Target, a Pseudomonas aeruginosa group protein containing an EndoU domain: MGRFGLWVGKGGQAAKATPSADSLINLASNQRTQHILLGDATGGGHLWPGASGKTAFPASWNGDKVMHNVSDLATDPKASWIQLTGKPGAQFTTKGKPVRWAVEGGRDGVNIRVIVEPHGEGIITAY

Starting design, a 65-residue minibinder: QRRYAYRRALRRLRRRIREAARRGDSQRESLLRRMYETNLRRFRREAPEEFREFMAEEEAEEAAA

In silico complex, binder last:
Amino acid sequence: MGRFGLWVGKGGQAAKATPSADSLINLASNQRTQHILLGDATGGGHLWPGASGKTAFPASWNGDKVMHNVSDLATDPKASWIQLTGKPGAQFTTKGKPVRWAVEGGRDGVNIRVIVEPHGEGIITAY
Amino acid sequence: QRRYAYRRALRRLRRRIREAARRGDSQRESLLRRMYETNLRRFRREAPEEFREFMAEEEAEEAAA
């Protein structure tokens, strides 16, 4: 497995990842990151204060923190996974779309839900 | 930004895949492996130089084990 680089926090500053376990990750694509944080024509926009009509992650979570908690939960071996589409155990629906799962759990006392397509893009959205 | 994010994320995910395997949780192991493959393909596409370095490191670590 590979490893670490520079953090670029909000505001254009760069920070190197430290050896601590709190180093941030992101397993979503750039498009899915933009969807989750800022929203697009299909929805999203959950970075505080949130798009109109959307729930928002805590104001204390900047975008990097949101995507870290989303990515960490989505791959947590102890998290609750609920299959949302397709027949139980299927990889694809009968119409050939990747099956979707909800991964649910808490980070910093906040409940998160991540939608994933293991046979598709991976992380699809979160809220 | 995204520098090292893939490397760190994929290493963490590989450890979690091994944990699922040790626990006998084959369904979770399969789901996590698929997420690993998806992210590995994205890494290769978006940051090919860093990807090659990552793969070389993984091969060296595997050979040293």

The site on the target combines a stretch from Asp22 to Asn30, a helix and loop from Ser71 to Ala79, the strand residues Trp81 and Trp101, and a segment from Val116 to Ile123. It offers hydrophobic side chains, exposed backbone and the charge of Asp72. The binder faces it with its first two helices.

All structures and outcomes here come from modelling, so every statement about binding is a prediction and not a measurement. Each candidate alters the reference, meaning the best design so far, and is compared with it. Changed residues are always the binder's.

## Candidate 1

In p.Met35Ser + p.Glu58Trp, the methionine being replaced rests against target Thr75 and Trp81, while Glu58 has no lasting contact. The candidate ranks far lower, and the model cannot place it reliably. Serine may be too small and polar for this hydrophobic spot, though Trp58 could also be responsible.

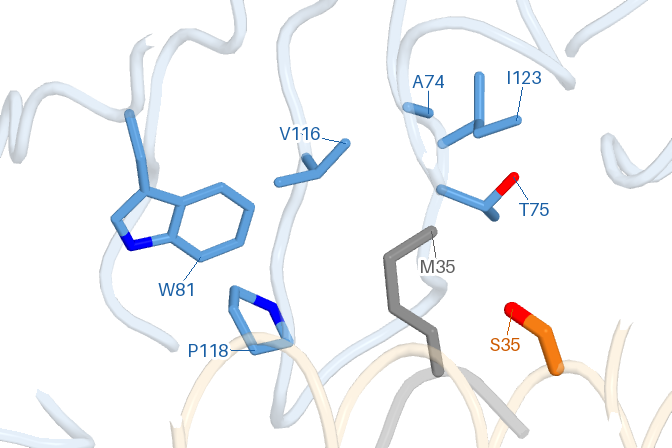
Position 35 in p.Met35Ser among target Thr75, Trp81 and Ile123, with the old side chain gray, the new one orange and target residues blue. Here and below, any dashes link polar atoms that lie close in one sampled model; the text goes by what most predictions agree on, which may be fewer bonds.

## Candidate 2

The change p.Arg12Phe replaces an arginine in helix 1 that forms a salt bridge with target Asp72. It is predicted to be helpful and becomes the reference. The binder repositions, with Phe12 lying against target Ile25 and Asp72. Covering hydrophobic surface probably repays the lost charge pair, especially as binder Arg16 still pairs with Asp72.

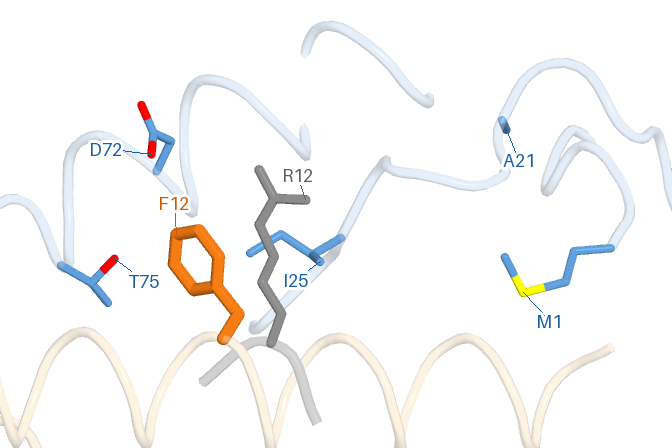
The change p.Arg12Phe beside target Ile25, Asp72 and Thr75.

## Candidate 3

Here p.Gln1Met + p.Arg28Lys alters the free N-terminus and an arginine that hydrogen-bonds to the target backbone at Asp76, Pro77 and Ala79. The pair is predicted to be harmless but no better, so the reference stays. Lys28 keeps the bonds to Pro77 and Ala79, suggesting that its amine can do most of arginine's job. Met1 finds no partner.

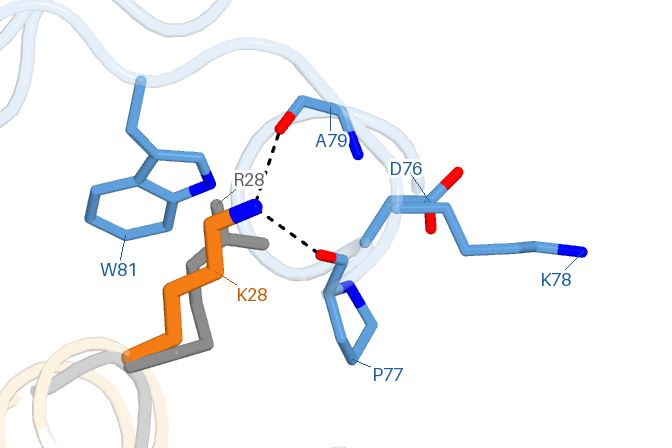
The change p.Arg28Lys with target Asp76, Pro77, Ala79 and Trp81.

## Candidate 4

On its own, p.Gln1Met replaces a glutamine with no stable hold on the target. The candidate ranks level with the reference and is not kept. Met1 now reaches target Asn26, but a contact from a presumably mobile chain end seems to be worth little.

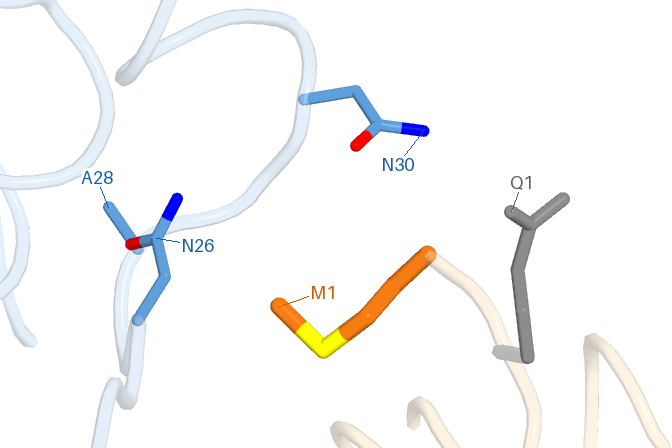
The change p.Gln1Met near target Asn26, Ala28 and Asn30, with the old binder overlaid on the new pose.

## Candidate 5

Neither residue replaced in p.Gln1Met + p.Phe43Leu has a consistent target contact. This candidate scores below the reference. Met1 only grazes target Asn30, and Leu43 stays clear of the target. Since p.Gln1Met alone is neutral, suspicion falls on losing Phe43, which might support the binder's own fold. The contacts offer no explanation.

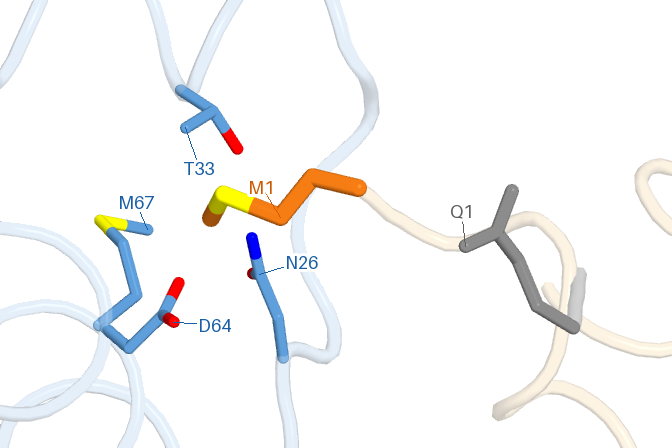
The change p.Gln1Met near target Asn26, Thr33, Asp64 and Met67, with the old binder superimposed on the new pose.

## Candidate 6

In the reference, Met35 touches target Thr75 and Ile123, and Glu61 lies off the interface. Changing both, p.Met35Trp + p.Glu61Ala, is predicted to be very harmful. Trp35 reaches target Ala74, Thr75, Val116 and Gly122, but binder Arg34, Thr38 and Asn39 lose contact with target Pro118, Glu121 and Leu27, respectively. The large ring may enter at its neighbors' expense.

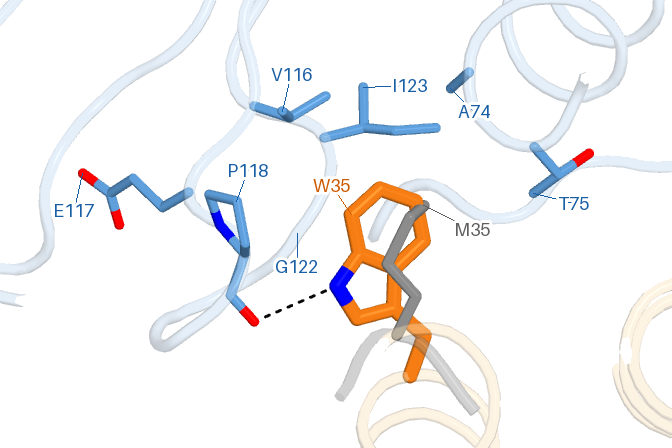
The change p.Met35Trp among target Ala74, Thr75, Val116 and Gly122.

## Candidate 7

The single change p.Met35Trp replaces the same methionine, between target Thr75 and Ile123, and leaves Glu61 alone. It ranks far lower, so tryptophan is enough to cause a drop in this setting. The ring contacts the target broadly, yet binder Arg34 again leaves target Pro118 and binder Asn39 leaves target Leu27. Extra contacts at one position need not improve the overall fit.

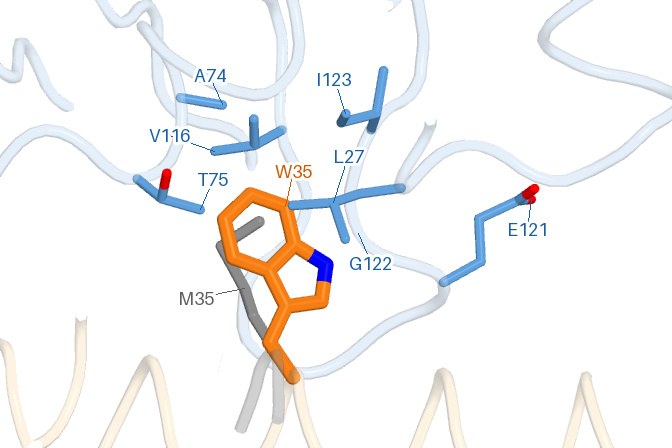
The change p.Met35Trp with target Ala74, Thr75, Val116, Gly122 and Ile123.

## Candidate 8

With p.Arg34Ile + p.Met35Trp, the methionine changes together with its neighbor, an arginine lying against target Pro118 and His119. The candidate scores above the reference and takes its place.

Ile34 retains both partners and adds target Gln91. In the adjusted pose, Trp35 fills a pocket lined by target Leu27, Ala74, Thr75, Val116, Pro118, Gly122 and Ile123. Only Ile34 distinguishes this candidate from the previous one, so a compact hydrophobic neighbor apparently lets the ring settle. Isoleucine is not tested without tryptophan.

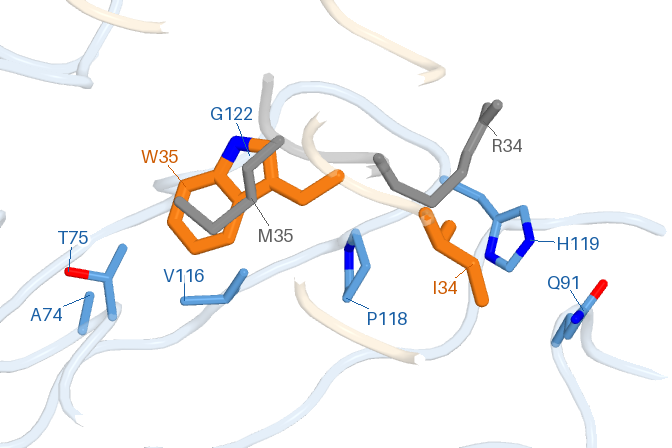
The changes p.Arg34Ile + p.Met35Trp with target Thr75, Gln91, Val116, Pro118 and His119.

## Candidate 9

The pair p.Tyr4Trp + p.Arg28Ala alters two residues that hydrogen-bond to the target backbone, Tyr4 at Leu27 and Arg28 at Pro77 and Ala79. It is predicted to be strongly harmful. Trp4 comes away from the target, and Ala28 merely brushes target Pro77. Either lost attachment could account for the fall.

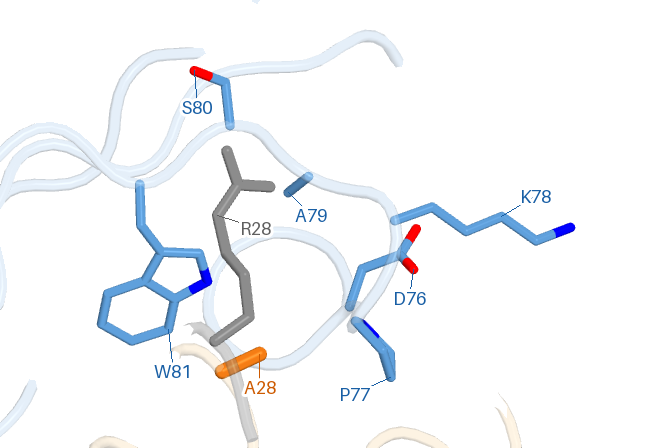
The change p.Arg28Ala beside target Pro77, Ala79 and Trp81.

## Candidate 10

The change p.Gln1Met now meets a reference in which Gln1 skims target Asn30. It is predicted to be harmless, with no gain, and is left behind. Methionine makes the same faint contact, consistent with a position that contributes little.

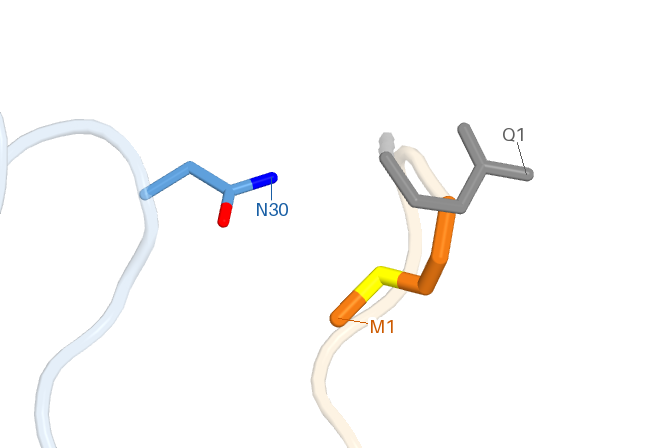
The change p.Gln1Met near target Asn30, with the old binder laid over the new pose.

## Candidate 11

In p.Trp35Val, a small branched side chain replaces the ring that spans the target pocket from Leu27 to Ile123. The result scores far below the reference. The binder shifts, and Val35 has no lasting target contact. Valine is hydrophobic but probably too short to reach in.

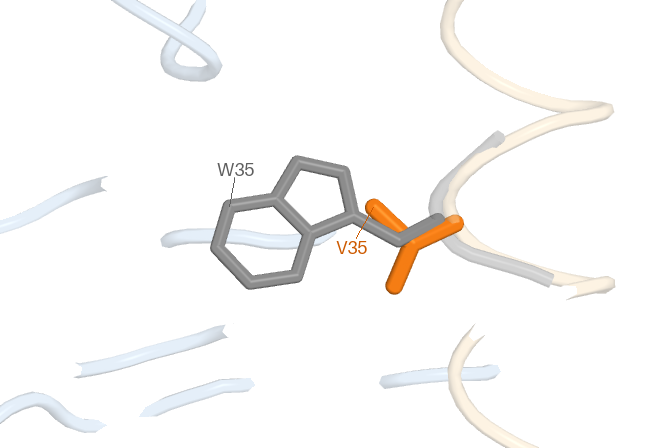
The change p.Trp35Val, with the old binder overlaid on the new pose and no target residue near enough to draw.

## Candidate 12

For p.Ala5Leu + p.Leu32Val, the original alanine has no regular partner, while the leucine bridges target Thr75 and Trp81. The candidate ranks much lower. Val32 keeps only Trp81, and Leu5 scarcely reaches target Asn26. Valine's shorter reach and poorer suitability for helices are plausible causes, although Leu5 may share the blame.

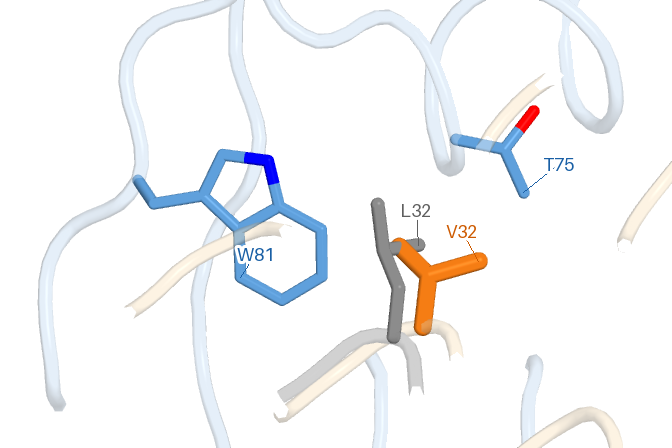
The change p.Leu32Val between target Thr75 and Trp81.

## Candidate 13

The pair p.Arg16Gln + p.Leu31Asp acts on both interface helices. Arg16 forms a salt bridge with target Asp72 and hydrogen-bonds to target Thr75, while Leu31 lies against target Trp81 and Trp101. The candidate scores far below the reference, with no trustworthy model of the complex. Removing a charge pair and putting an acid against aromatic rings could each be costly.

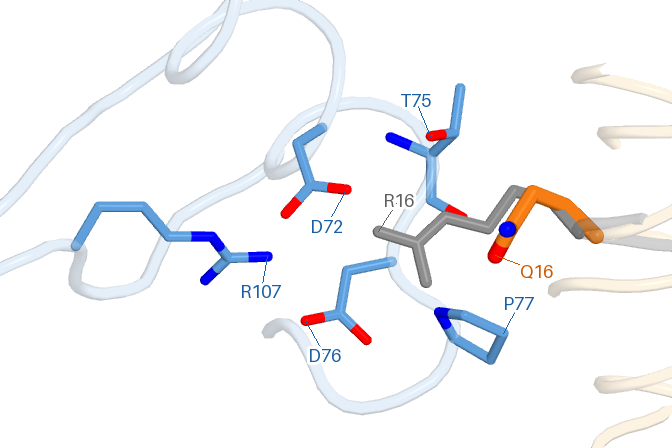
The change p.Arg16Gln near target Asp72, Thr75 and Arg107, with the variant placed on the earlier design's pose.

## Candidate 14

In p.Arg3Leu + p.Leu31Gln, Arg3 starts without a stable contact and Leu31 starts against the target's two tryptophans. The pair is predicted to be harmful. Gln31 touches target Trp81 and Pro118 but not Trp101, and binder Arg28 loses its hydrogen bonds to the target backbone. Leu3 stays unengaged, so the polar amide on an aromatic patch is the likelier cause.

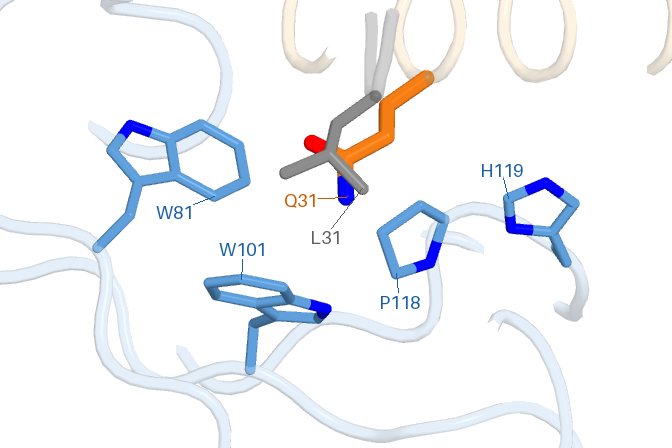
The change p.Leu31Gln with target Trp81, Trp101 and Pro118.

## Candidate 15

The changes p.Arg28Lys + p.Asn39Leu replace the arginine bonded to the target backbone at Pro77 and Ala79, and an asparagine that now has no firm contact. The candidate ranks higher and becomes the reference.

Lys28 preserves those bonds and lies along target Pro77 and Trp81, while binder Arg2 and Thr38 gain contacts with target Asn30 and His119, respectively. Leu39 has no persistent partner but might stabilize helix 2. Lysine gave no gain in an earlier background, and neither change is isolated here, so the credit remains open.

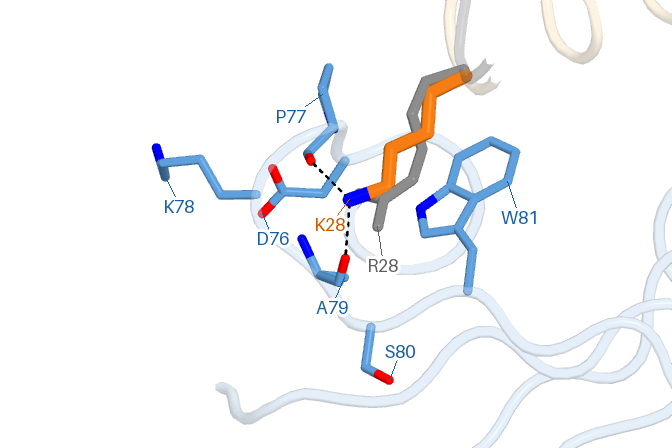
The change p.Arg28Lys beside target Pro77, Ala79 and Trp81.

## Candidate 16

With p.Trp35Phe, a smaller aromatic ring replaces the tryptophan occupying the target pocket. The change is predicted to be very harmful. Phe35 keeps target Leu27, Thr75, Gly122 and Ile123 but misses Ala74, Val116 and Pro118. In this setting, the pocket seems to need the full size of tryptophan's double ring.

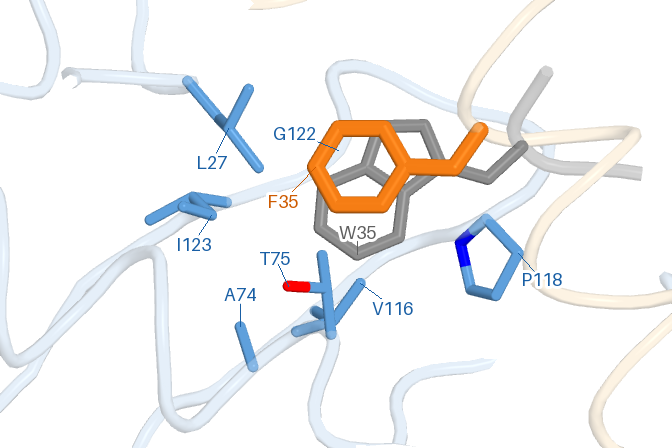
The change p.Trp35Phe among target Leu27, Ala74, Val116, Pro118 and Ile123.

## Candidate 17

Before p.Glu19Ile + p.Lys28Tyr, Glu19 lightly touches target Pro77, and Lys28 bonds to the target backbone at Pro77 and Ala79. The candidate scores below the reference. Ile19 settles against Pro77, while Tyr28 bonds to the backbone of target Thr75 and Asp76 instead. These bonds may be poor substitutes for those of a charged amine, though Ile19's effect cannot be separated.

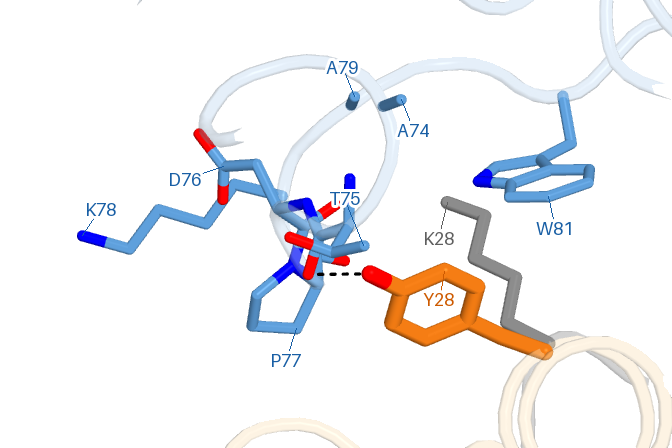
The change p.Lys28Tyr with target Thr75, Asp76, Pro77, Ala79 and Trp81.

## Candidate 18

The pair p.Arg15Gly + p.Lys28Leu replaces an arginine with no regular target contact and the lysine that holds the target's Pro77 to Ala79 loop. It ranks far lower. Leu28 still touches target Pro77 and Trp81, but its side chain cannot hydrogen-bond. Glycine may also weaken helix 1, so both changes are suspect.

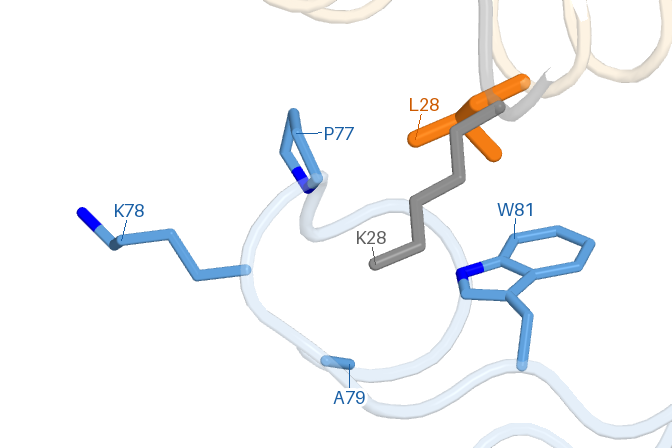
The change p.Lys28Leu beside target Pro77, Ala79 and Trp81.

## Candidate 19

In p.Leu31Asp + p.Ile34Lys, charged residues replace the leucine on target Trp81 and Trp101 and the isoleucine on target Gln91, Pro118 and His119. The pair is predicted to be strongly harmful. Asp31 touches only Pro118 and Lys34 only His119, while binder Thr38 and Arg42 lose their hydrogen bonds to the target backbone. Charges probably suit this largely nonpolar surface poorly.

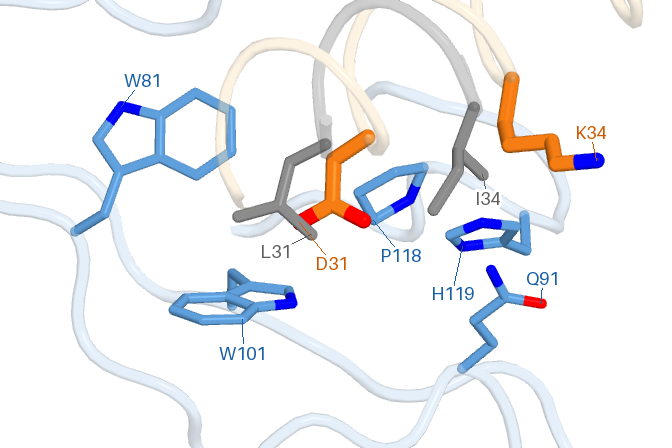
The changes p.Leu31Asp + p.Ile34Lys with target Trp81, Gln91, Trp101, Pro118 and His119.

## What the predictions favor

The best design is candidate 15, carrying p.Arg12Phe + p.Arg28Lys + p.Arg34Ile + p.Met35Trp + p.Asn39Leu. It ranks far higher than the starting design, and its interface is modelled with confidence.

Final sequence: QRRYAYRRALRFLRRRIREAARRGDSQKESLLRIWYETLLRRFRREAPEEFREFMAEEEAEEAAA

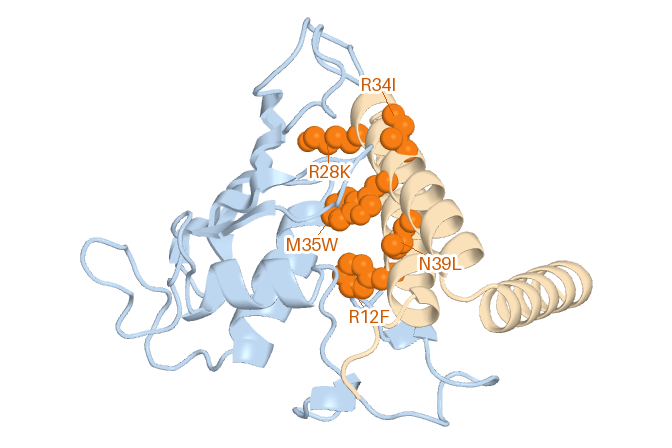
The whole final complex, with the target pale blue, the binder pale orange and side chains that differ from the start as orange spheres.

The predictions favor a hydrophobic center on the binder. Trp35 fills the target pocket around Thr75, Val116 and Ile123, but pays off only with Ile34 beside it in place of arginine. Phe12 covers target Ile25 and Leu27. Leucines at 31 and 32 appear well suited to the surface around target Trp81, though they are only changed in combination with other positions.

Around that center, the models favor keeping the polar attachments. Binder Arg16 pairs with target Asp72, and lysine or arginine at 28 bonds to the target backbone at Pro77 and Ala79. Binder Tyr4, Thr38 and Arg42 add further hydrogen bonds to the target backbone. Leu39 and Phe43 may be worth keeping despite having no steady contact, whereas position 1 appears to matter little.

The predictions argue against shrinking Trp35 or pairing it with Arg34. Less decisively, they also disfavor polar or acidic side chains at 31, a shorter side chain at 32, and uncharged replacements at 16 or 28.